# Side-chain changes in a minibinder against a Vibrio vulnificus phage minor tail protein domain-containing protein

Target sequence: MFLNTRKIQLGSKWLTLSEYTALDRIADLRYSAGLAPIQALSEDASHAEKLEASCRREESVLDLVAYGIALSLNHAHPDERGLEVVKEEIKSSWPNAKVNEAYELLKQLNSPESLNEDGAREAEDVTPQKS

Starting binder, 87 residues: SRRRRRRRRRRGGISKEERREIEEEVEEIMREAKKNGNSEERIRRIKKEASTIINQILEDPSPNKTFIRAQFELVLQQVRRKLRSRS

Predicted starting complex, target first:
Amino acid sequence: MFLNTRKIQLGSKWLTLSEYTALDRIADLRYSAGLAPIQALSEDASHAEKLEASCRREESVLDLVAYGIALSLNHAHPDERGLEVVKEEIKSSWPNAKVNEAYELLKQLNSPESLNEDGAREAEDVTPQKS
Amino acid sequence: SRRRRRRRRRRGGISKEERREIEEEVEEIMREAKKNGNSEERIRRIKKEASTIINQILEDPSPNKTFIRAQFELVLQQVRRKLRSRS
């Protein structure tokens, strides 16, 4: 197997997240390009406008994050219903904390620089500041 | 020794280093855009728009701190697309 993995527990189930293949990365990029652009509000925006913009940003990001998790899950947990169905299940059925956890694991999986030696070097330099 | 200073930097749901990394990536994108022939005026306008959005995300009362990083990723991708456009 060529893909690195991490496991995440959802209720009583254990799920396997995989790093992206090259096709997954393309699919992720294509999906993100289809999302509504984030727009700057005017300085005079009302409270209602700020709240609505915040909601729109949250919705766009949830779609992106859930789709990315679905791409990752599909390697160990293929689903014949398709990636959009899995994405919608993640959006509607996963606890928010689990979506966040999965996304952080996915970011780690897709960051080759975090594999081993560089992390050890950084740990030597860190005073117990951040994390 | 000042233990309380260790991890108090959680404003906006991201660390101060993460914020700096995002700002550095914006600057890198702008430098590449200049090398690729974008005008100074176009670069300045797009950078200002991106900075405005980034500040609005940081001031967002949203409780979901992980998604704040993802919002910045979308902004970076959006900036790259605008600078590749010939309009």

The site on this Vibrio vulnificus protein comprised a loop, running from target Leu35 to Leu41, and neighbouring helices. The binder's second helix lay against the loop and target Arg57, while its third reached across target Ser32, Val61, Val65 and Tyr103.

All structures and binding outcomes here were predicted by computer, and none was measured. Each variant was compared with the template, meaning the best design up to that point. Changed residues always belong to the binder.

## Arg9 to Trp and Phe67 to Met

This pair was predicted to be harmless, though no improvement, and was not kept. Position 9, in the N-terminal loop, made no stable target contact with either side chain. In the third helix, Phe67 had rested on target Val61, Val65 and Val99, and Met reached only the first two. A flexible hydrophobic side chain appeared to be an adequate substitute on this greasy patch.

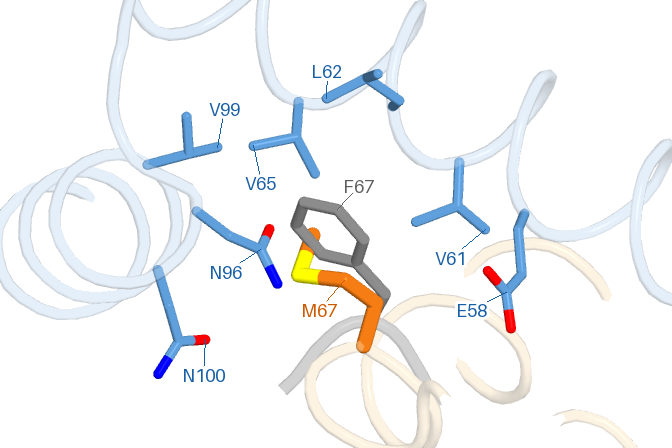
Phe67 to Met near target Val61, Val65 and Val99, with the old side chain in gray, the new one in orange and target residues in blue. Only one of the repeated predictions is pictured each time, with dashes for its possible hydrogen bonds; the text counts only contacts that most of the models share.

## Gln56 to Lys and Ala70 to Asp

Together, these changes were expected to hurt badly and were discarded. Gln56, in the second helix, had leaned on target Leu41 and hydrogen-bonded to its backbone, while Ala70, in the third, had sat against target Tyr103. The variant could not be placed reliably on the target. Either new charge might have been unwelcome at such a close contact.

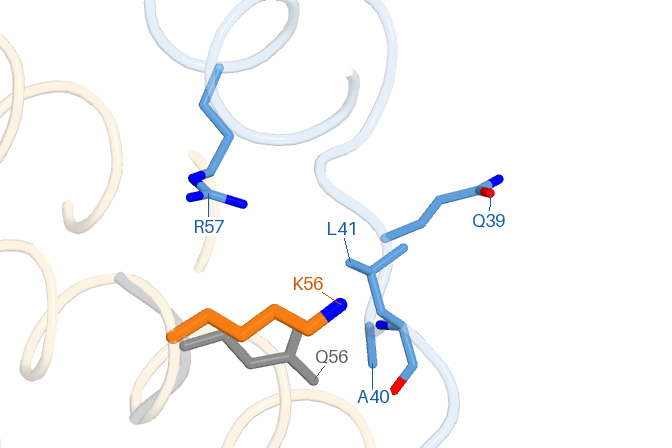
Gln56 to Lys near target Gln39, Ala40 and Leu41, with the variant superimposed on the earlier design's pose.

## Ile53 to Thr

The modelled interaction got weaker with this change, so the template stood. From the second helix, Ile53 had covered target Ile38, Gln39 and Ala40. The smaller, more polar Thr touched only Ile38, suggesting that the loop needed a larger nonpolar surface to rest on.

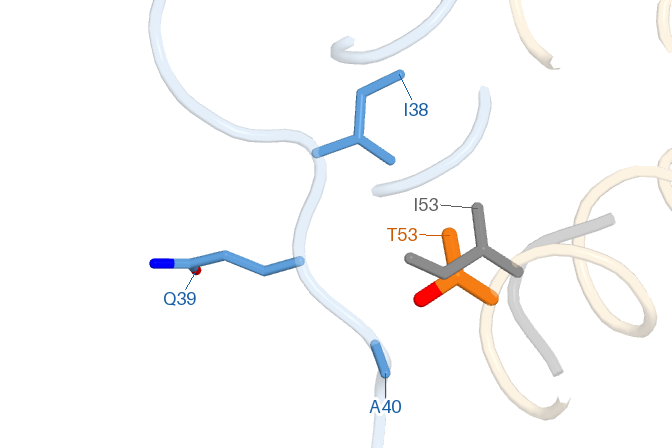
Ile53 to Thr beside target Ile38, Gln39 and Ala40.

## Arg7 to Ile and Glu73 to Met

These changes left predicted binding about the same and were not adopted. Loop position 7 had no lasting target contact before or after. In the third helix, Met73 gave up the salt bridge from Glu73 to target Lys107 and formed nothing stable in its place. That ion pair therefore seemed dispensable, as solvent-exposed ones often are.

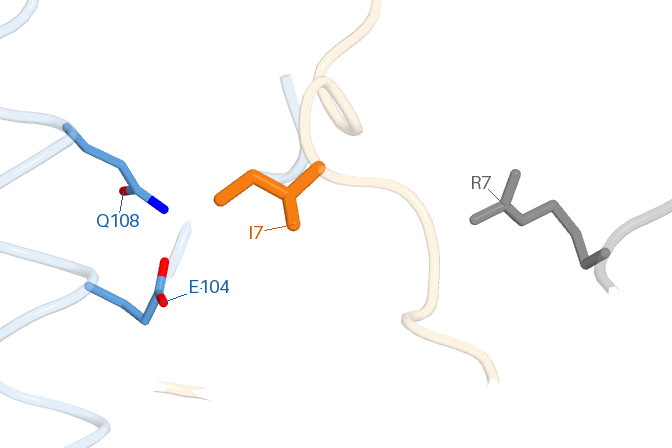
Arg7 to Ile with target Glu104 and Gln108, the old binder being superimposed on the new pose.

## Asp60 to Glu and Gln78 to Tyr

This variant was predicted to bind far more weakly and was dropped. Asp60, in the loop after the second helix, had hydrogen-bonded to target Ser54 and paired with target Arg57. The longer Glu kept only the salt bridge and brought its charge close to the like-charged target Glu58.

In the third helix, Gln78 had touched target Pro37 and Ile38 and hydrogen-bonded to the Ile38 backbone. Tyr retained only the packing against Ile38. The binder also shifted, loosening the second helix's hold on target Gln39 and Ala40. Either change could have been responsible.

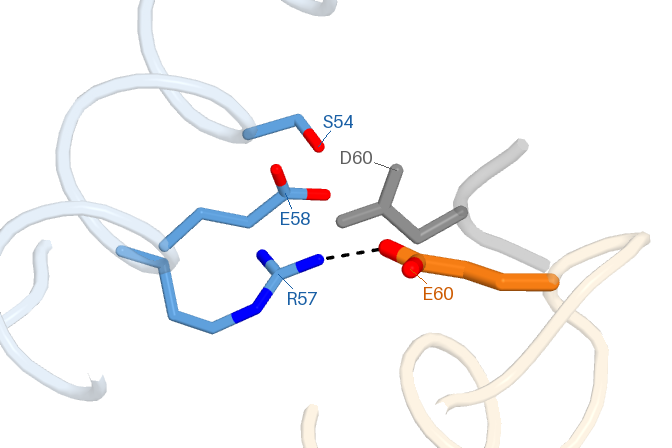
Asp60 to Glu among target Ser54, Arg57 and Glu58.

## Arg7 to Gln and Gln56 to Tyr

A large reduction in affinity was expected from this pair, which was not retained. Position 7 again formed no stable contact. Tyr56 lost both the packing and the backbone hydrogen bond that Gln had made with target Leu41, and merely grazed target Arg57. Replacing the amide with a bulky ring was the likelier cause, although it was not tried alone.

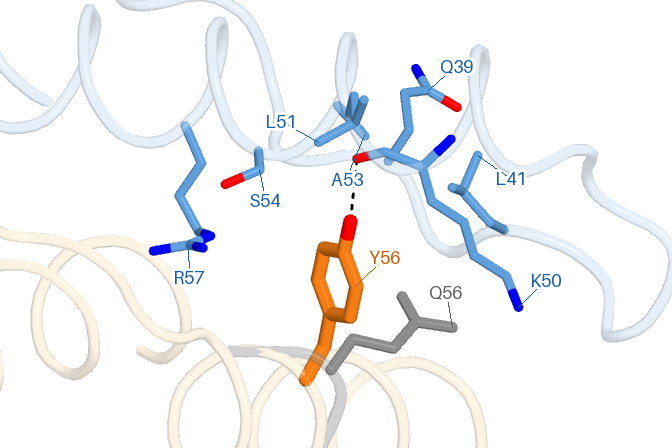
Gln56 to Tyr near target Gln39, Leu41 and Arg57.

## Gln56 to Met and Phe67 to Lys

The combination was predicted to be very harmful, and the template was unchanged. Met56 lay along target Gln39, Ala40 and Leu41 but lacked the backbone hydrogen bond. Lys67 kept contact with target Val61, but left Val65 and Val99 and hydrogen-bonded to target Asn96 and Asn100. The new contacts apparently did not make up for a lost polar anchor, a charge beside the valines, or both.

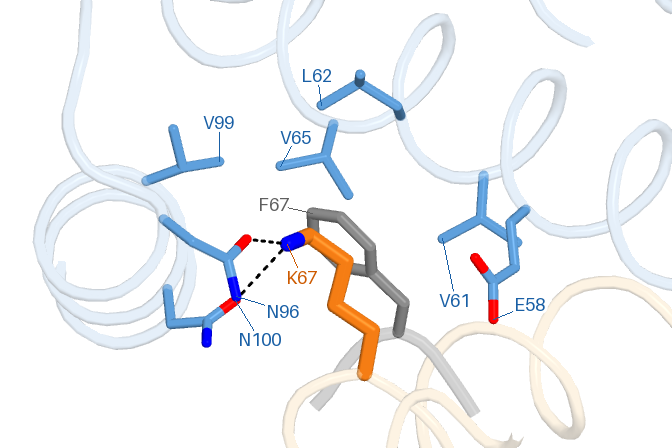
Phe67 to Lys near target Val61, Val65, Asn96, Val99 and Asn100.

## Ile57 to Trp and Gln71 to Trp

With both tryptophans, the modelled interaction became much weaker, and neither was kept. Trp57, in the second helix, rested on target Arg57 as Ile had. Trp71, in the third, kept Gln's packing against target Arg57 and Val61 and added target Ile38, but lost the hydrogen bond to Arg57. The binder moved, separating its Ile53 from target Gln39 and its Leu74 from target Ile38. The two rings probably overfilled the centre of the interface.

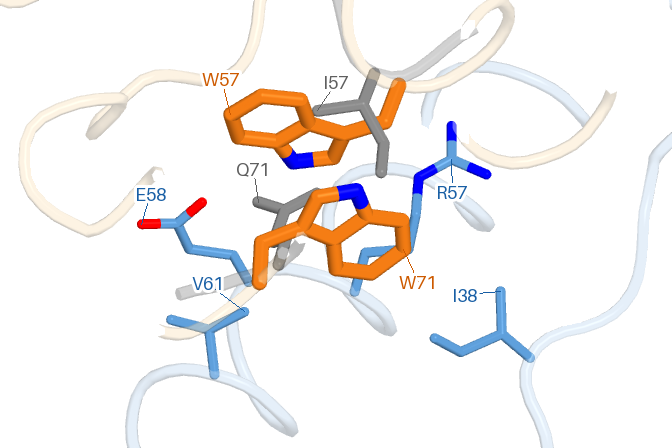
Gln71 to Trp and Ile57 to Trp near target Ile38, Arg57 and Val61.

## Glu18 to Ala and Ile53 to Glu

These changes were expected to hurt severely and were set aside. No dependable pose emerged. Glu18, in the first helix, had made no stable target contact, whereas Ile53 had covered target Ile38 through Ala40. A carboxylate against that loop was the more plausible cause, consistent with the predicted weakening by Thr.

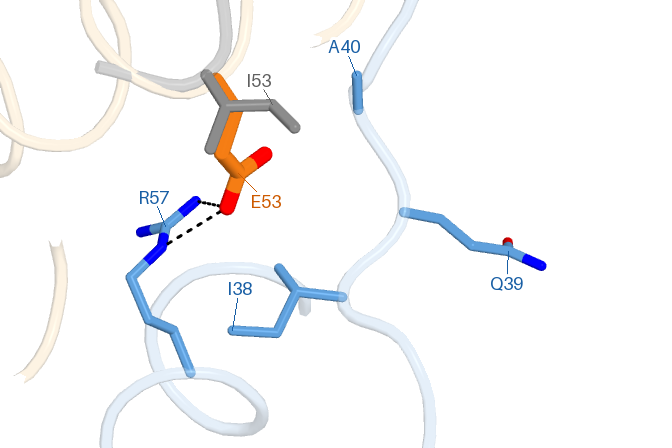
Ile53 to Glu beside target Ile38, Gln39 and Ala40.

## Arg6 to Glu and Phe67 to Met

Predicted affinity was essentially unchanged by this pair, so the template remained. Reversing the charge at loop position 6 neither made nor broke a stable contact. Met67 again held target Val61 and Val65 without Val99, this time also touching target Asn100 and Tyr103. An aromatic ring did not appear essential here.

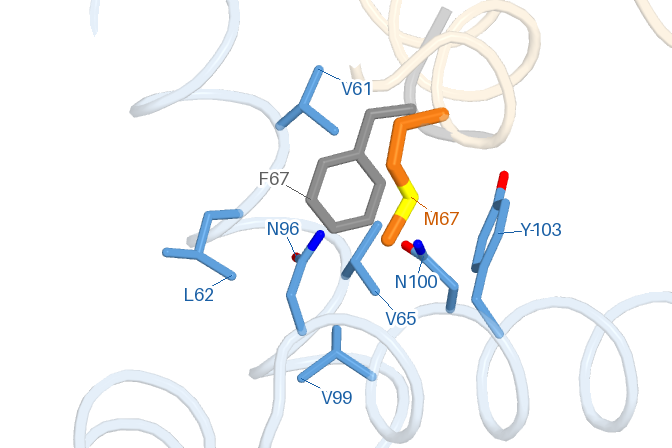
Phe67 to Met near target Val61, Val65, Asn100 and Tyr103.

## Gln78 to Ile

This single change was predicted to be very harmful and was rejected. Ile still lay against target Pro37 and Ile38, but could not hydrogen-bond to the Ile38 backbone. Loop backbones often leave polar groups exposed, and covering one without supplying a partner is costly. The lost bond most likely explained the outcome.

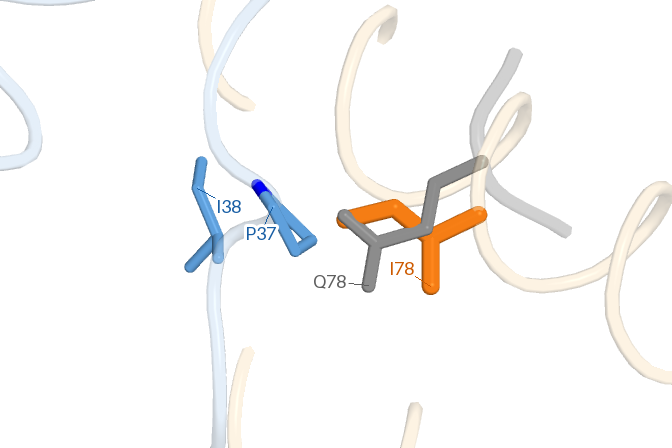
Gln78 to Ile beside target Pro37 and Ile38.

## Leu74 to Asn

The variant was predicted to bind more weakly and was not carried forward. Leu74, in the third helix, had sat against target Leu35 and Ile38, while Asn reached only Ile38. A polar amide was presumably a poor match for these aliphatic neighbours.

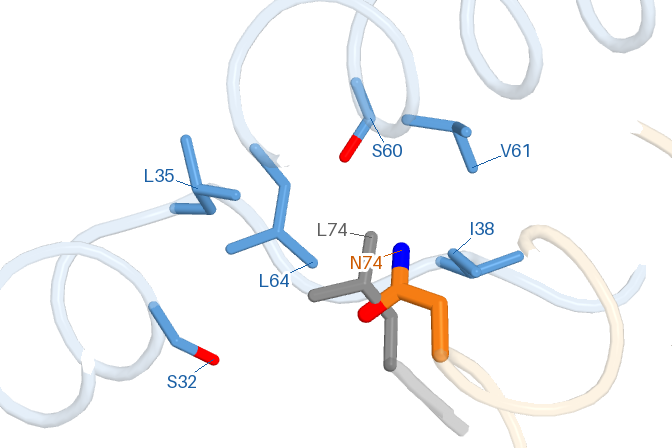
Leu74 to Asn near target Leu35, Ile38 and Val61.

## Gln71 to Ala

This change was expected to enhance affinity, and the variant became the template. Ala gave up Gln's hydrogen bond and packing with target Arg57, and only brushed target Ile38 and Val61. Elsewhere, binder Thr66 gained contact with target Tyr103 and a hydrogen bond to target Glu104. Binder Asp60 exchanged its salt bridge to target Arg57 for a backbone hydrogen bond.

The contacts at position 71 did not themselves explain the gain. Removing bulk may have let the third helix settle better, which would also fit the result for the double tryptophan variant.

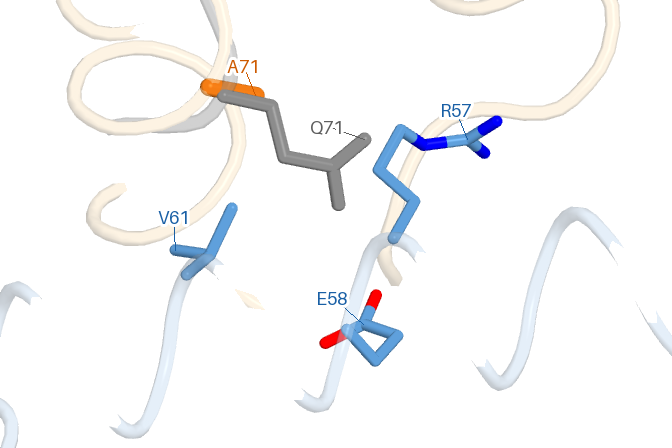
Gln71 to Ala near target Arg57, Glu58 and Val61.

## Gln56 to Val and Gln78 to Tyr

The modelled interaction got far weaker with this pair, and the Ala71 template stood. The two glutamines had hydrogen-bonded to the target backbone at Leu41 and Ile38, respectively. With both replaced, the binder had no reliable placement, plausibly because both polar anchors on the loop were gone.

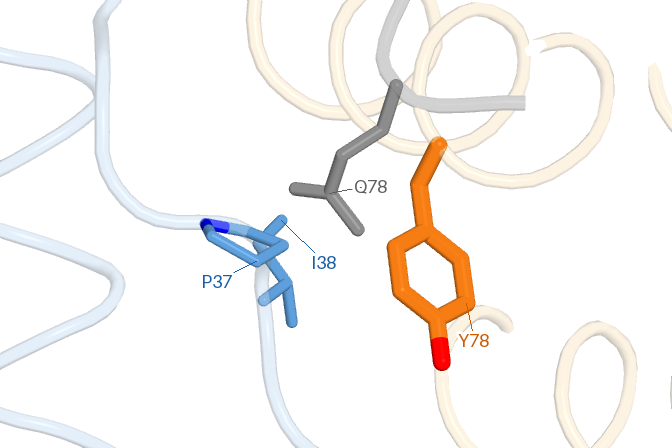
Gln78 to Tyr beside target Pro37 and Ile38.

## Phe67 to Leu and Arg81 to His

These changes were predicted to be harmful and were not kept. In this template, Phe67 had covered target Val61, Leu62 and Val65, but Leu reached only Val61. Further along the third helix, His81 lost the contact that Arg had made with target Ala33. Both replacements seemed short of reach, although their effects could not be separated.

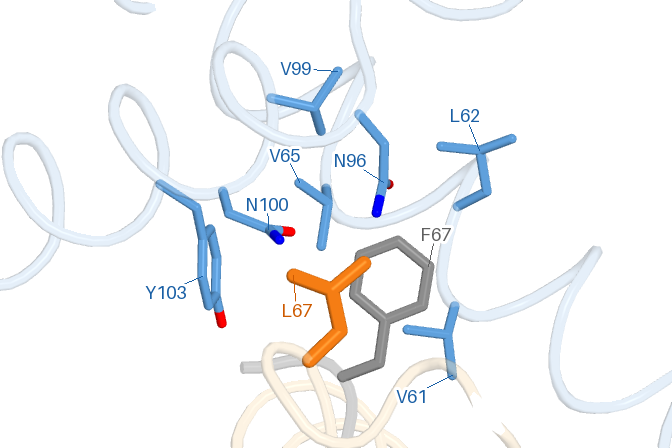
Phe67 to Leu near target Val61, Leu62 and Val65.

## Glu21 to Lys and Gln77 to Arg

The pair was expected to help, and both changes entered the template. Position 21, in the first helix, had no stable target contact in either form. In the third helix, Arg77 preserved Gln's hydrogen bond to target Ser32, while adding a salt bridge to target Asp28 and packing against target Leu29. Its length and charge suited this acidic edge and offered the likelier explanation, though Lys21 may have contributed.

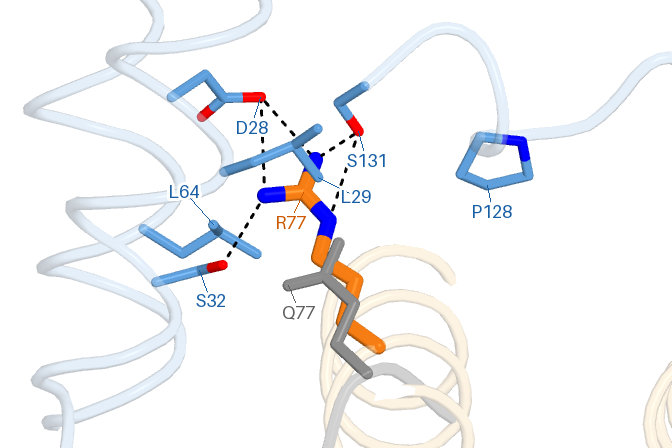
Gln77 to Arg near target Asp28, Leu29 and Ser32.

## Gln56 to Asn and Asn64 to Ser

This variant was predicted to bind more tightly and replaced the template. Asn56 kept both the packing and the backbone hydrogen bond with target Leu41. Ser64, in the loop before the third helix, hydrogen-bonded to target Asn100 as Asn had. Binder Phe67 also regained target Val99. The shorter side chains may have allowed a closer fit, but the nearly unchanged contacts did not show which change mattered.

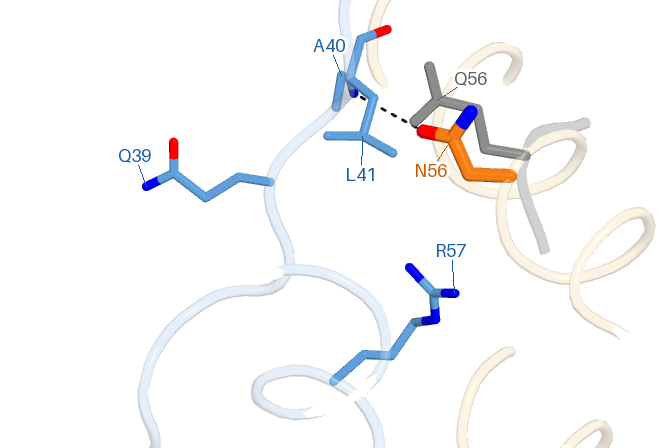
Gln56 to Asn near target Gln39, Ala40 and Leu41.

## The final design

The best design carried Glu21 to Lys, Gln56 to Asn, Asn64 to Ser, Gln71 to Ala and Gln77 to Arg. It was predicted to bind far more tightly than the starting binder, with a confidently modelled interface.

Final sequence: SRRRRRRRRRRGGISKEERRKIEEEVEEIMREAKKNGNSEERIRRIKKEASTIINNILEDPSPSKTFIRAAFELVLRQVRRKLRSRS

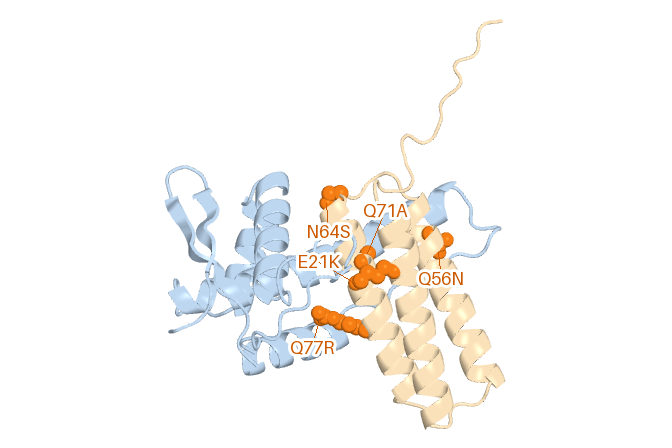
The whole final complex, with the target in pale blue, the binder in pale orange and side chains that differ from the start as orange spheres.

## What the predictions favored

Along the target loop, the predictions favored amides able to bond to the backbone: Gln at binder position 78 for target Ile38, and Asn or Gln at 56 for target Leu41. Every variant lacking either amide was predicted to bind far more weakly, although only the change at 78 was tried alone.

The nonpolar surfaces called for Ile at binder position 53, Leu at 74, and Phe or Met at 67, the last covering target Val61 and Val65. At binder position 71, a small Ala was preferred. Around the edges, the best design used Arg77 against target Asp28 and Ser32, Asp60 against target Ser54 and Arg57, and Ser64 against target Asn100. The salt bridge to target Lys107 appeared optional.

The predictions argued against polar or charged side chains on the nonpolar patches, large rings at the centre, and above all trading a hydrogen bond to the target's loop backbone for packing alone.